# A minibinder against a Liquorilactobacillus HTH arsR-type protein

The starting design was a 76-residue helical minibinder that lay against its target, an HTH arsR-type domain-containing protein from Liquorilactobacillus, using its first two helices.

Target sequence: MSAKKIFPAQATEQEQLAEAEQIFKLLSNPVRLKMLKLLEKSSLNVNQLANSLQLEQSAVSHQLAILRQHQLVVAQRQGKANFYHLDDPHIIDIIDEGLAHADHVIRGKLHGQ

Starting design: SDSVPGVSPEEQREAMGLAEGMARYLLRRAIARGESERSFRKIMEALVRGFSEVLSERALERFLAAQMRAFRRAAQ

Here is the predicted structure of the unmutated complex.
Amino acid sequence: MSAKKIFPAQATEQEQLAEAEQIFKLLSNPVRLKMLKLLEKSSLNVNQLANSLQLEQSAVSHQLAILRQHQLVVAQRQGKANFYHLDDPHIIDIIDEGLAHADHVIRGKLHGQ
Amino acid sequence: SDSVPGVSPEEQREAMGLAEGMARYLLRRAIARGESERSFRKIMEALVRGFSEVLSERALERFLAAQMRAFRRAAQ
């Protein structure tokens, strides 16, 4: 007699590719991608993110709502403010490559050095 | 030169840079894992579909072709 664990079914290739497409769609916005990179390092509130990204707090709140809706970040109340952190840190490597290359392209190509 | 409604040329350049950086990471991972060309194309097509609202179809077709050429070169 063997003990059996109840596992959710392993994701099919089609399900994995659909999930990847959704993640790429979310990461195609540089503001969301930069927020995710900042949140990998520490939990941050709207004011801290707005200062780091040089954006209005309302714009930051809107982007955080999108990321939270898609379960990339979690909000935790701490005192008077919500602090955000990554829900799935395993995407950070692709985020790091995306941001690093985008920054190089914008700074280098525009000036023809 | 390819317009996308609601997306400025600067936003398109940044989006292309993001897609290119992600593709470079995925290419390195695919080579390290010994992934087939068919498998790599499927993940690149998912990347292309993910960026379809911010990059033009023409830019994405050129991008996909370039990534597949890079994969074939690296896989030799």
């Amino acid at each position: 007699m063997s003990a059996k664990k109840i596992f959710p079914a392993q994701a099919t290739e089609q399900e994995q590719l659909a999930e990847a497409e959704q993640i790429f769609k979310l990461l195609s916005n540089p503001v969301r991608l930069k927020m995710l990179k900042l949140l990998e390092k520490s939990s941050l509130n709207v004011n801290q993110l707005a200062n780091s990204l040089q954006l209005e707090q309302s714009a930051v709140s809107h982007q955080l709502a999108i990321l939270r809706q898609h379960q990339l970040v979690v909000a935790q109340r701490q005192g008077k403010a919500n602090f955000y952190h990554l829900d799935d840190p395993h995407i950070i490597d692709i985020i790091d490559e995306g941001l690093a290359h985008a920054d190089h392209v914008i700074r280098g190509k525009l000036h023809g050095q | 030169s390819d317009s996308v409604p609601g997306v400025s040329p600067e936003e398109q350049r940044e989006a292309m840079g993001l897609a290119e950086g992600m593709a470079r990471y995925l290419l390195r991972r695919a080579i390290a894992r010994g992934e087939s060309e068919r498998s790599f194309r499927k993940i690149m097509e998912a990347l292309v579909r993910g960026f379809s609202e911010v990059l033009s179809e023409r830019a994405l077709e050129r991008f996909l072709a370039a990534q597949m050429r890079a994969f074939r070169r690296a896989a030799q």

From the binder's first helix, Met22 and Leu26 met the target's Phe24 and Ile94, Leu18 rested on Gly98, and Tyr25 lay along Asp93, Ile94 and Glu97. From the second, Ile43, Ala46, Leu47 and Phe51 gathered around the target's Phe24. Binder residues Arg28, Lys42, Arg49 and Glu53 formed salt bridges with the target's Glu97, Glu13, Glu21 and Lys25, respectively.

All structures and effects described here were computed, and none was confirmed by experiment. Each trial changed the best binder so far, called the parent sequence.

## Trial 1: L26A and F51L

With L26A and F51L, predicted affinity fell sharply. In the parent sequence, Leu26 had touched the target's Phe24 and Ile94, and Phe51 its Phe24 and Ser28. The variant could not be placed reliably on the target. Shrinking both side chains probably removed too much hydrophobic cover from Phe24.

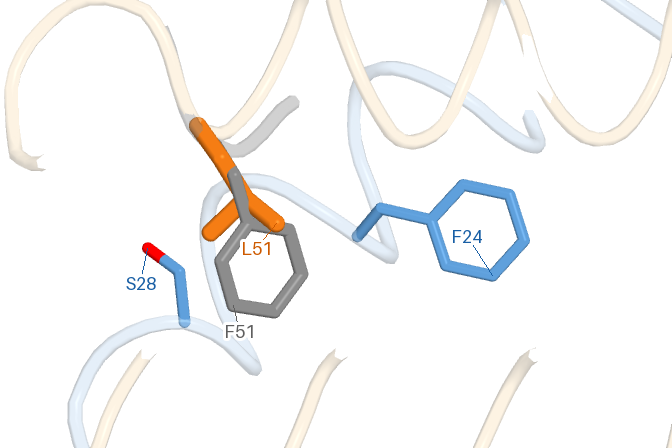
F51L near target Phe24 and Ser28, laid onto the parent's pose, with the old side chain gray, the new one orange and target residues blue. The close-ups each come from a single predicted structure, whose polar contacts are dashed; the description keeps to bonds found in a majority of the models.

## Trial 2: F51L

Once F51L was tried alone, binding was expected to decrease relative to the parent sequence. Leucine, in the second helix, still reached the target's Ser28 but no longer its Phe24, suggesting that it filled the space less well than an aromatic ring. The milder loss implied that L26A had added to the damage in trial 1.

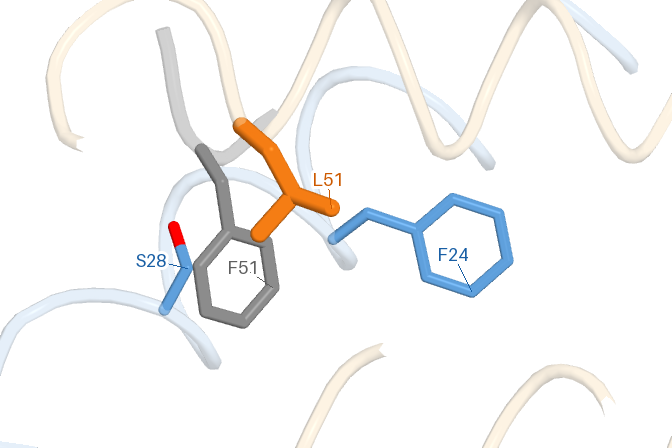
F51L beside target Phe24 and Ser28.

## Trial 3: E20Y and F51M

E20Y with F51M was predicted to be unfavorable for binding. In the first helix, tyrosine lay against the target's His101 where Glu20 had made a hydrogen bond. Methionine, like leucine before it, kept the target's Ser28 and lost Phe24. Either change could have been responsible.

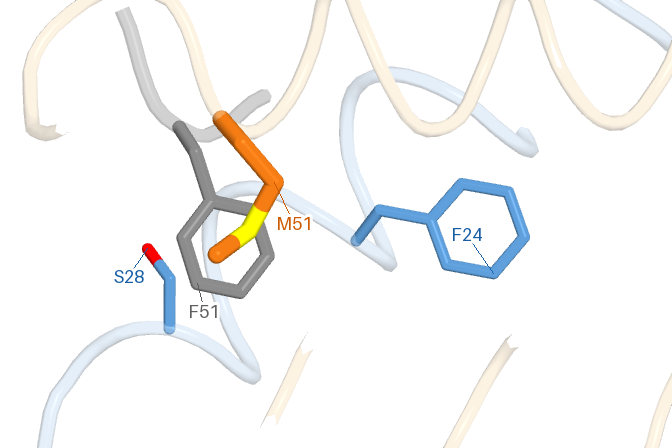
F51M beside target Phe24 and Ser28.

## Trial 4: F51T

With F51T, the computed affinity dropped. The small, polar threonine also touched the target's Ser28 while giving up Phe24. Leucine, methionine and threonine differ in shape and polarity, but all lack the broad, flat ring that seemed to suit this site.

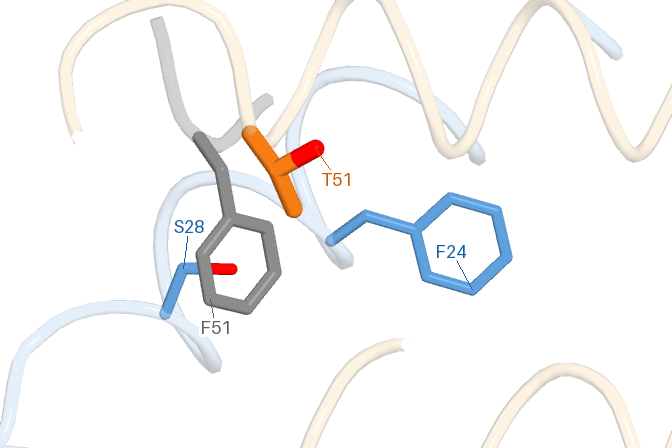
F51T beside target Phe24 and Ser28.

## Trial 5: V54K

For V54K, binding was expected to increase over the parent sequence. Lysine, in the second helix, rested on the target's Ser28 as valine had, and the binder's Lys42 gained packing against the target's Glu13. A long side chain with a charged tip may suit this polar spot, though the contacts did not clearly explain the gain. V54K was carried forward.

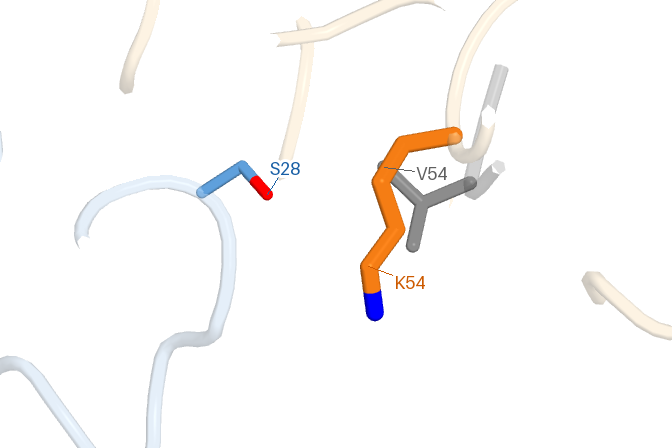
V54K beside target Ser28.

## Trial 6: R24K and L47E

R24K with L47E was strongly unfavorable for predicted binding. The binder's Arg24 had hydrogen-bonded to and lain against the target's His101, while Leu47 had touched the target's Phe24. No dependable arrangement emerged for the variant. Burying a carboxylate beside an aromatic ring is costly, making L47E the likelier cause, although it was not tested alone.

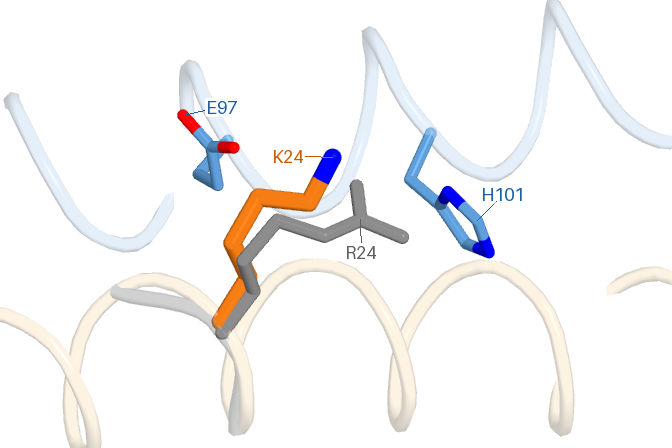
R24K near target Glu97 and His101, laid onto the parent's pose.

## Trial 7: L18I and R24S

With L18I and R24S, predicted affinity stayed about where it was. Leu18 had by now been sitting among the target's Leu33, Gly98, Leu99 and Ala102; isoleucine shifted to Pro30, Leu33 and Gly98, and the binder's Met22 also reached Leu33. Serine gave up the arginine's hold on the target's His101 and only grazed Glu97. That hold appeared dispensable, unless L18I compensated. Neither change was kept.

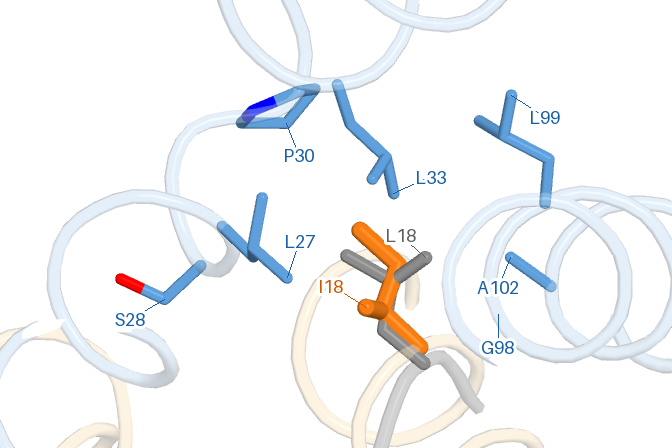
L18I among target residues including Pro30, Leu33, Gly98, Leu99 and Ala102.

## Trial 8: R13A and M22F

Once R13A and M22F were introduced, binding was expected to stay level with the parent sequence. Alanine removed a positive charge near the target's Lys109, along with most of the contact there. Phenylalanine kept methionine's partners, the target's Leu27 and Ile94, and added Leu33 and Gly98, but the binder's Lys54 left the target's Ser28. Gains and losses may have cancelled, and the pair was not retained.

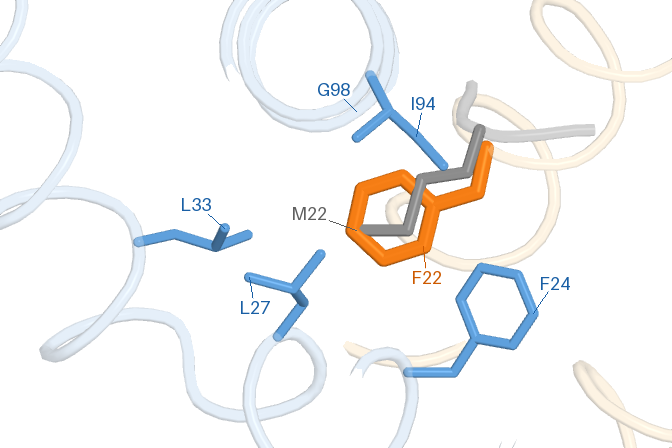
M22F among target Phe24, Leu27, Leu33, Ile94 and Gly98.

## Trial 9: R33K and F51E

R33K with F51E was computed to be highly unfavorable for binding. Arg33 had only brushed the target's His90, and Phe51 in this parent rested on the target's Ser28. The variant had no trustworthy docked position. As lysine preserved the charge at a marginal contact, suspicion fell on the glutamate, which replaced a ring near the hydrophobic center of the interface.

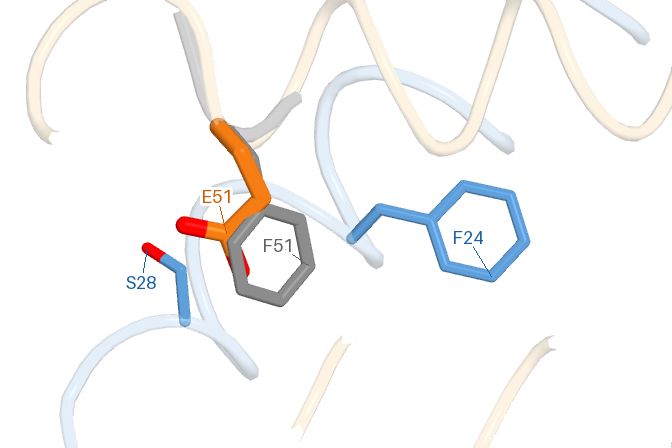
F51E near target Phe24 and Ser28, laid onto the parent's pose.

## Trial 10: G50W

With G50W, the modelled affinity fell steeply. Gly50, in the second helix, had lightly touched the target's Glu21, Phe24, Lys25 and Ser28, and with tryptophan the complex could no longer be modelled with confidence. The helices probably approached too closely here to admit a bulky side chain, so the glycine's faint contacts did not mean there was room to fill.

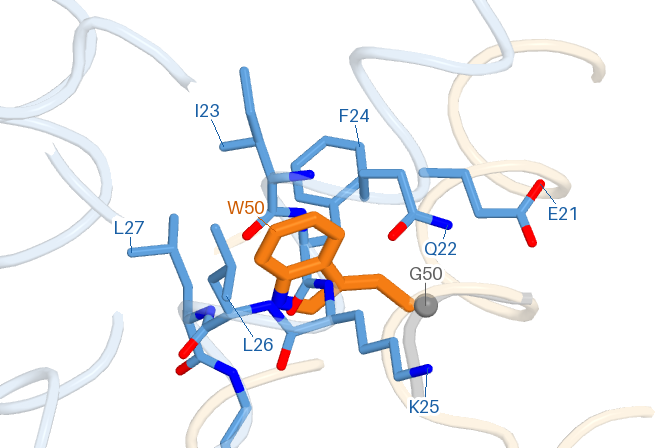
G50W against the target stretch from Glu21 to Ser28, laid onto the parent's pose.

## Trial 11: L18E

For L18E, binding was expected to decrease greatly relative to the parent sequence. Leucine had occupied the nonpolar patch formed by the target's Leu33, Gly98, Leu99 and Ala102, and the glutamate variant found no reliable fit. That patch likely offered nothing to repay stripping water from a charge.

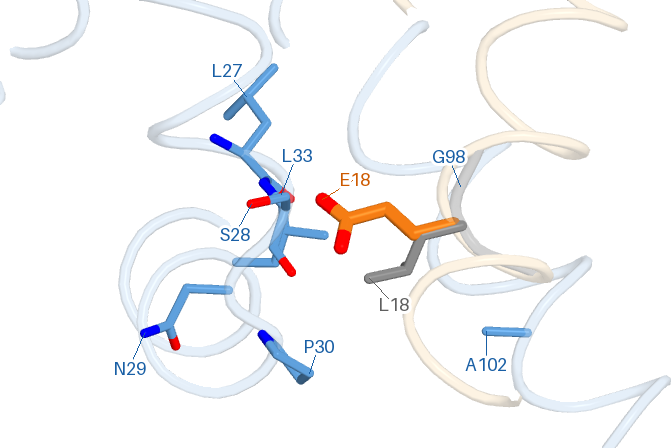
L18E near target residues including Leu33, Gly98 and Ala102, laid onto the parent's pose.

## Trial 12: E14Y and L18K

E14Y with L18K was very unfavorable for predicted binding. Tyrosine kept Glu14's contact with the target's Ile106 and exchanged Pro30 for Ala102. Lysine hydrogen-bonded to the backbone of the target's Ser28 and still touched Leu33 and Ala102, but left Gly98 and Leu99. The binder's Arg24 also stopped packing against the target's His101. Together with trial 11, this suggested that position 18 disliked either charge, though E14Y may have contributed.

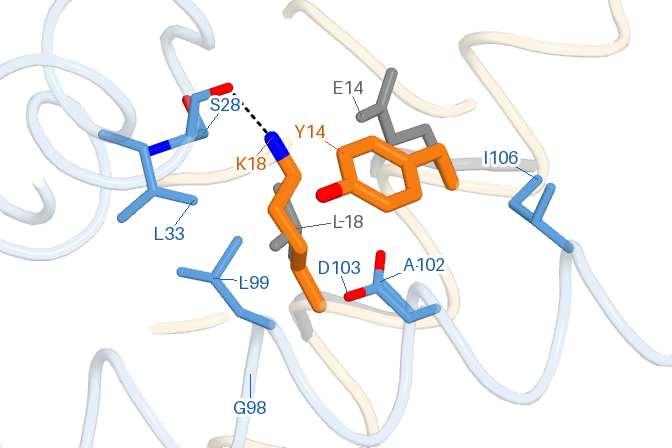
L18K and E14Y among target residues including Ser28, Leu33, Ala102 and Ile106.

## Trial 13: M22I

With M22I, predicted affinity was essentially unchanged. Isoleucine held the target's Leu27 and Ile94 and added Phe24. The binder's Phe51 also regained that ring, while its Arg24 lost packing against the target's His101. Position 22 seemed to accept hydrophobic side chains of several shapes, and methionine stayed.

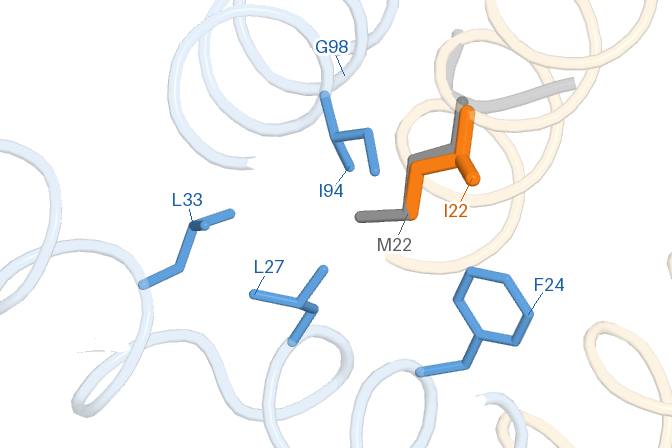
M22I among target Phe24, Leu27, Leu33, Ile94 and Gly98.

## Trial 14: R24K and I43K

Once R24K and I43K were combined, binding was expected to drop far below that of the parent sequence. Lys24 left the target's His101 and only skimmed Glu97. Ile43 had sat against the target's Phe24, whereas lysine made just glancing contact with that ring and Leu17. In the first helix, Glu14 lost the target's Pro30, and Leu18 lost Leu99 and Ala102. Since trial 7 had tolerated losing the arginine, I43K was the more plausible cause.

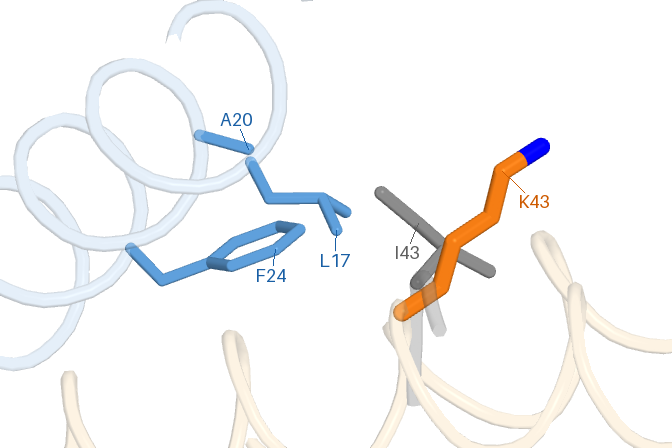
I43K beside target Leu17, Ala20 and Phe24.

## Trial 15: E20F and I43K

E20F with I43K was predicted to be strongly unfavorable for binding. Phenylalanine replaced Glu20's hydrogen bond to the target's His101 with packing, and the binder's Arg24 lost its grip on that histidine. Lys43 again scarcely reached the target's Leu17 and Phe24. The repeated large loss pointed to a need for a nonpolar residue at 43, although I43K never appeared alone.

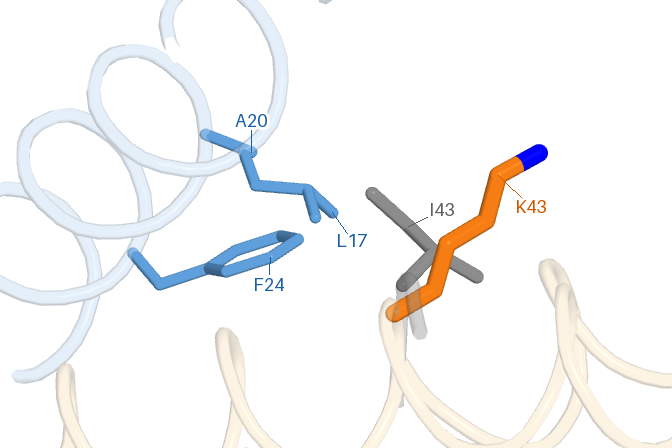
I43K near target Leu17, Ala20 and Phe24.

## Trial 16: G17A and I43L

With G17A and I43L, predicted affinity rose. Gly17, in the first helix, had only loosely approached the target's Gly98, His101, Ala102 and Val105; alanine settled against Ala102 and Val105. Leucine preserved position 43's contact with the target's Phe24. Elsewhere, Met22 gained the target's Leu33 and Lys42 lost its packing on Glu13. Alanine may have filled a small gap and steadied the helix, but the credit could not be divided. Both changes were carried forward.

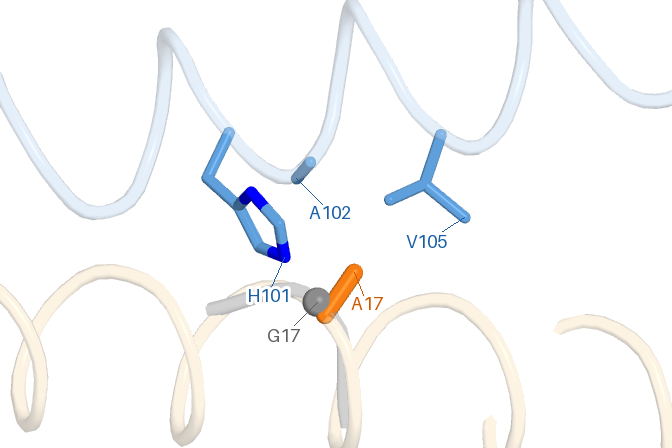
G17A beside target His101, Ala102 and Val105.

## Trial 17: S3E and M68L

For S3E with M68L, binding was expected to remain level with the parent sequence. Position 3 lay in a loop and position 68 in the third helix, and neither made lasting contact with the target before or after. That probably explained the lack of effect, and neither change was adopted.

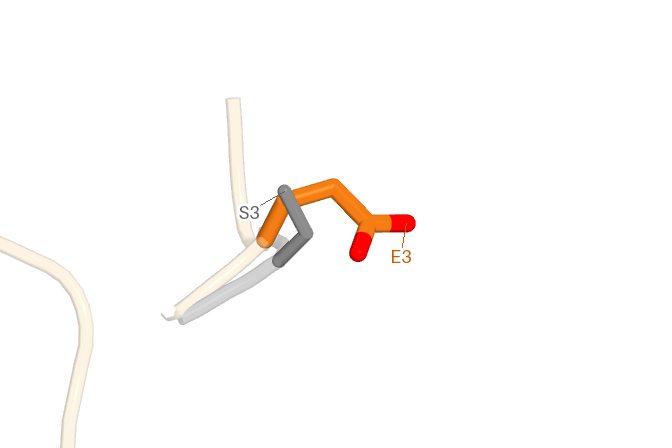
S3E, with no target residue close enough to be drawn.

## Trial 18: A17Y and L26F

A17Y with L26F was unfavorable for modelled binding. Tyrosine kept alanine's contact with the target's Ala102 but lost Val105. Phenylalanine touched the target's Phe24 and Ile94 just as leucine had, while the binder's Met22 slipped off the target's Leu33. One or both rings may have been too large for the first helix to sit snugly.

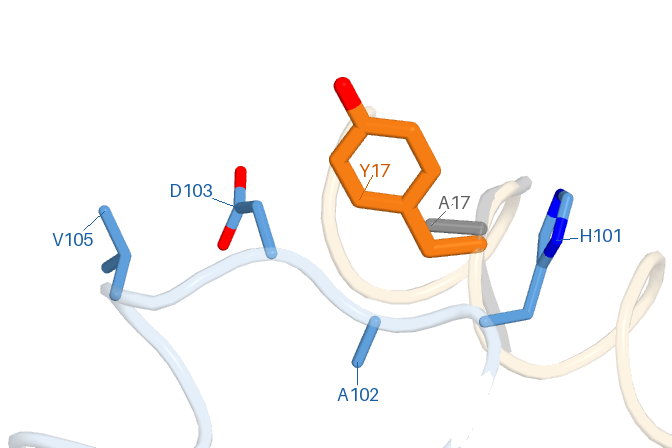
A17Y beside target His101, Ala102, Asp103 and Val105.

## Trial 19: E53D and K54V

With E53D and K54V, predicted affinity fell. The shorter aspartate preserved the second helix's salt bridge to the target's Lys25, while the restored valine hardly reached Ser28, on which lysine had rested. This agreed with trial 5 in favoring lysine at 54, though a cost from E53D could not be excluded.

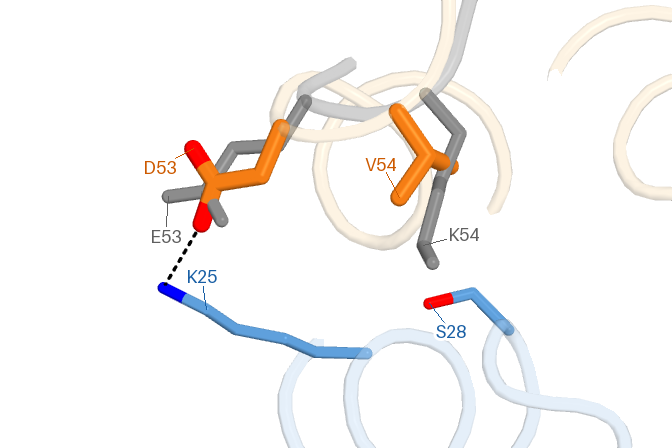
E53D and K54V beside target Lys25 and Ser28.

## The final design

The best design came from trial 16 and carried G17A, I43L and V54K. Its interface was modelled with confidence, and it was predicted to bind far better than the starting design.

Final design: SDSVPGVSPEEQREAMALAEGMARYLLRRAIARGESERSFRKLMEALVRGFSEKLSERALERFLAAQMRAFRRAAQ

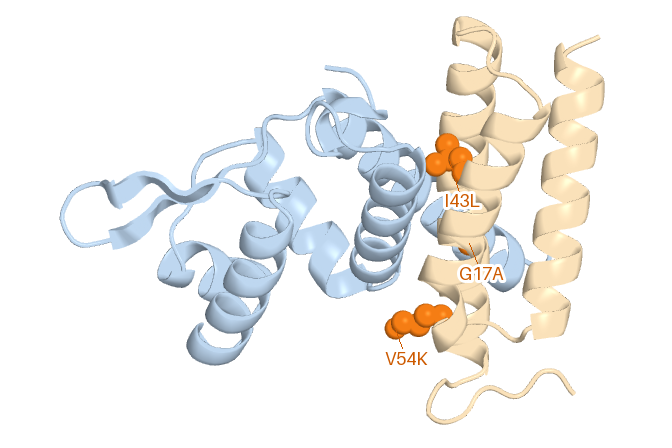
The final complex, with the target pale blue, the binder pale orange and the side chains that differ from the start as orange spheres.

## What the target wants from a binder

The predictions favored hydrophobic cover over the target's Phe24 and Ile94, supplied by the binder's Met22, Leu26, Leu43, Ala46 and Leu47, and a leucine or similar side chain at 18 for the patch around the target's Leu33, Gly98, Leu99 and Ala102. Position 22 tolerated several nonpolar shapes. Position 51 did best as phenylalanine, even though its contact with the target's Phe24 came and went. Close approaches appeared to need small residues: glycine at 50, and alanine at 17 against the target's Ala102 and Val105.

Around the rim, the predictions favored lysine at 54 beside the target's Ser28. The best design also kept Tyr25 against the target's Asp93, Ile94 and Glu97, Glu20's hydrogen bond to His101, and the salt bridges to Glu13, Glu21, Lys25 and Glu97, though their individual worth was not established.

The predictions argued against charge at binder positions 18, 43, 47 and 51, against bulk at 50 and perhaps 17, and against shrinking 26 or 51. Of these warnings, those on charge at 18, bulk at 50 and smaller residues at 51 were the firmest, because they rested on single changes.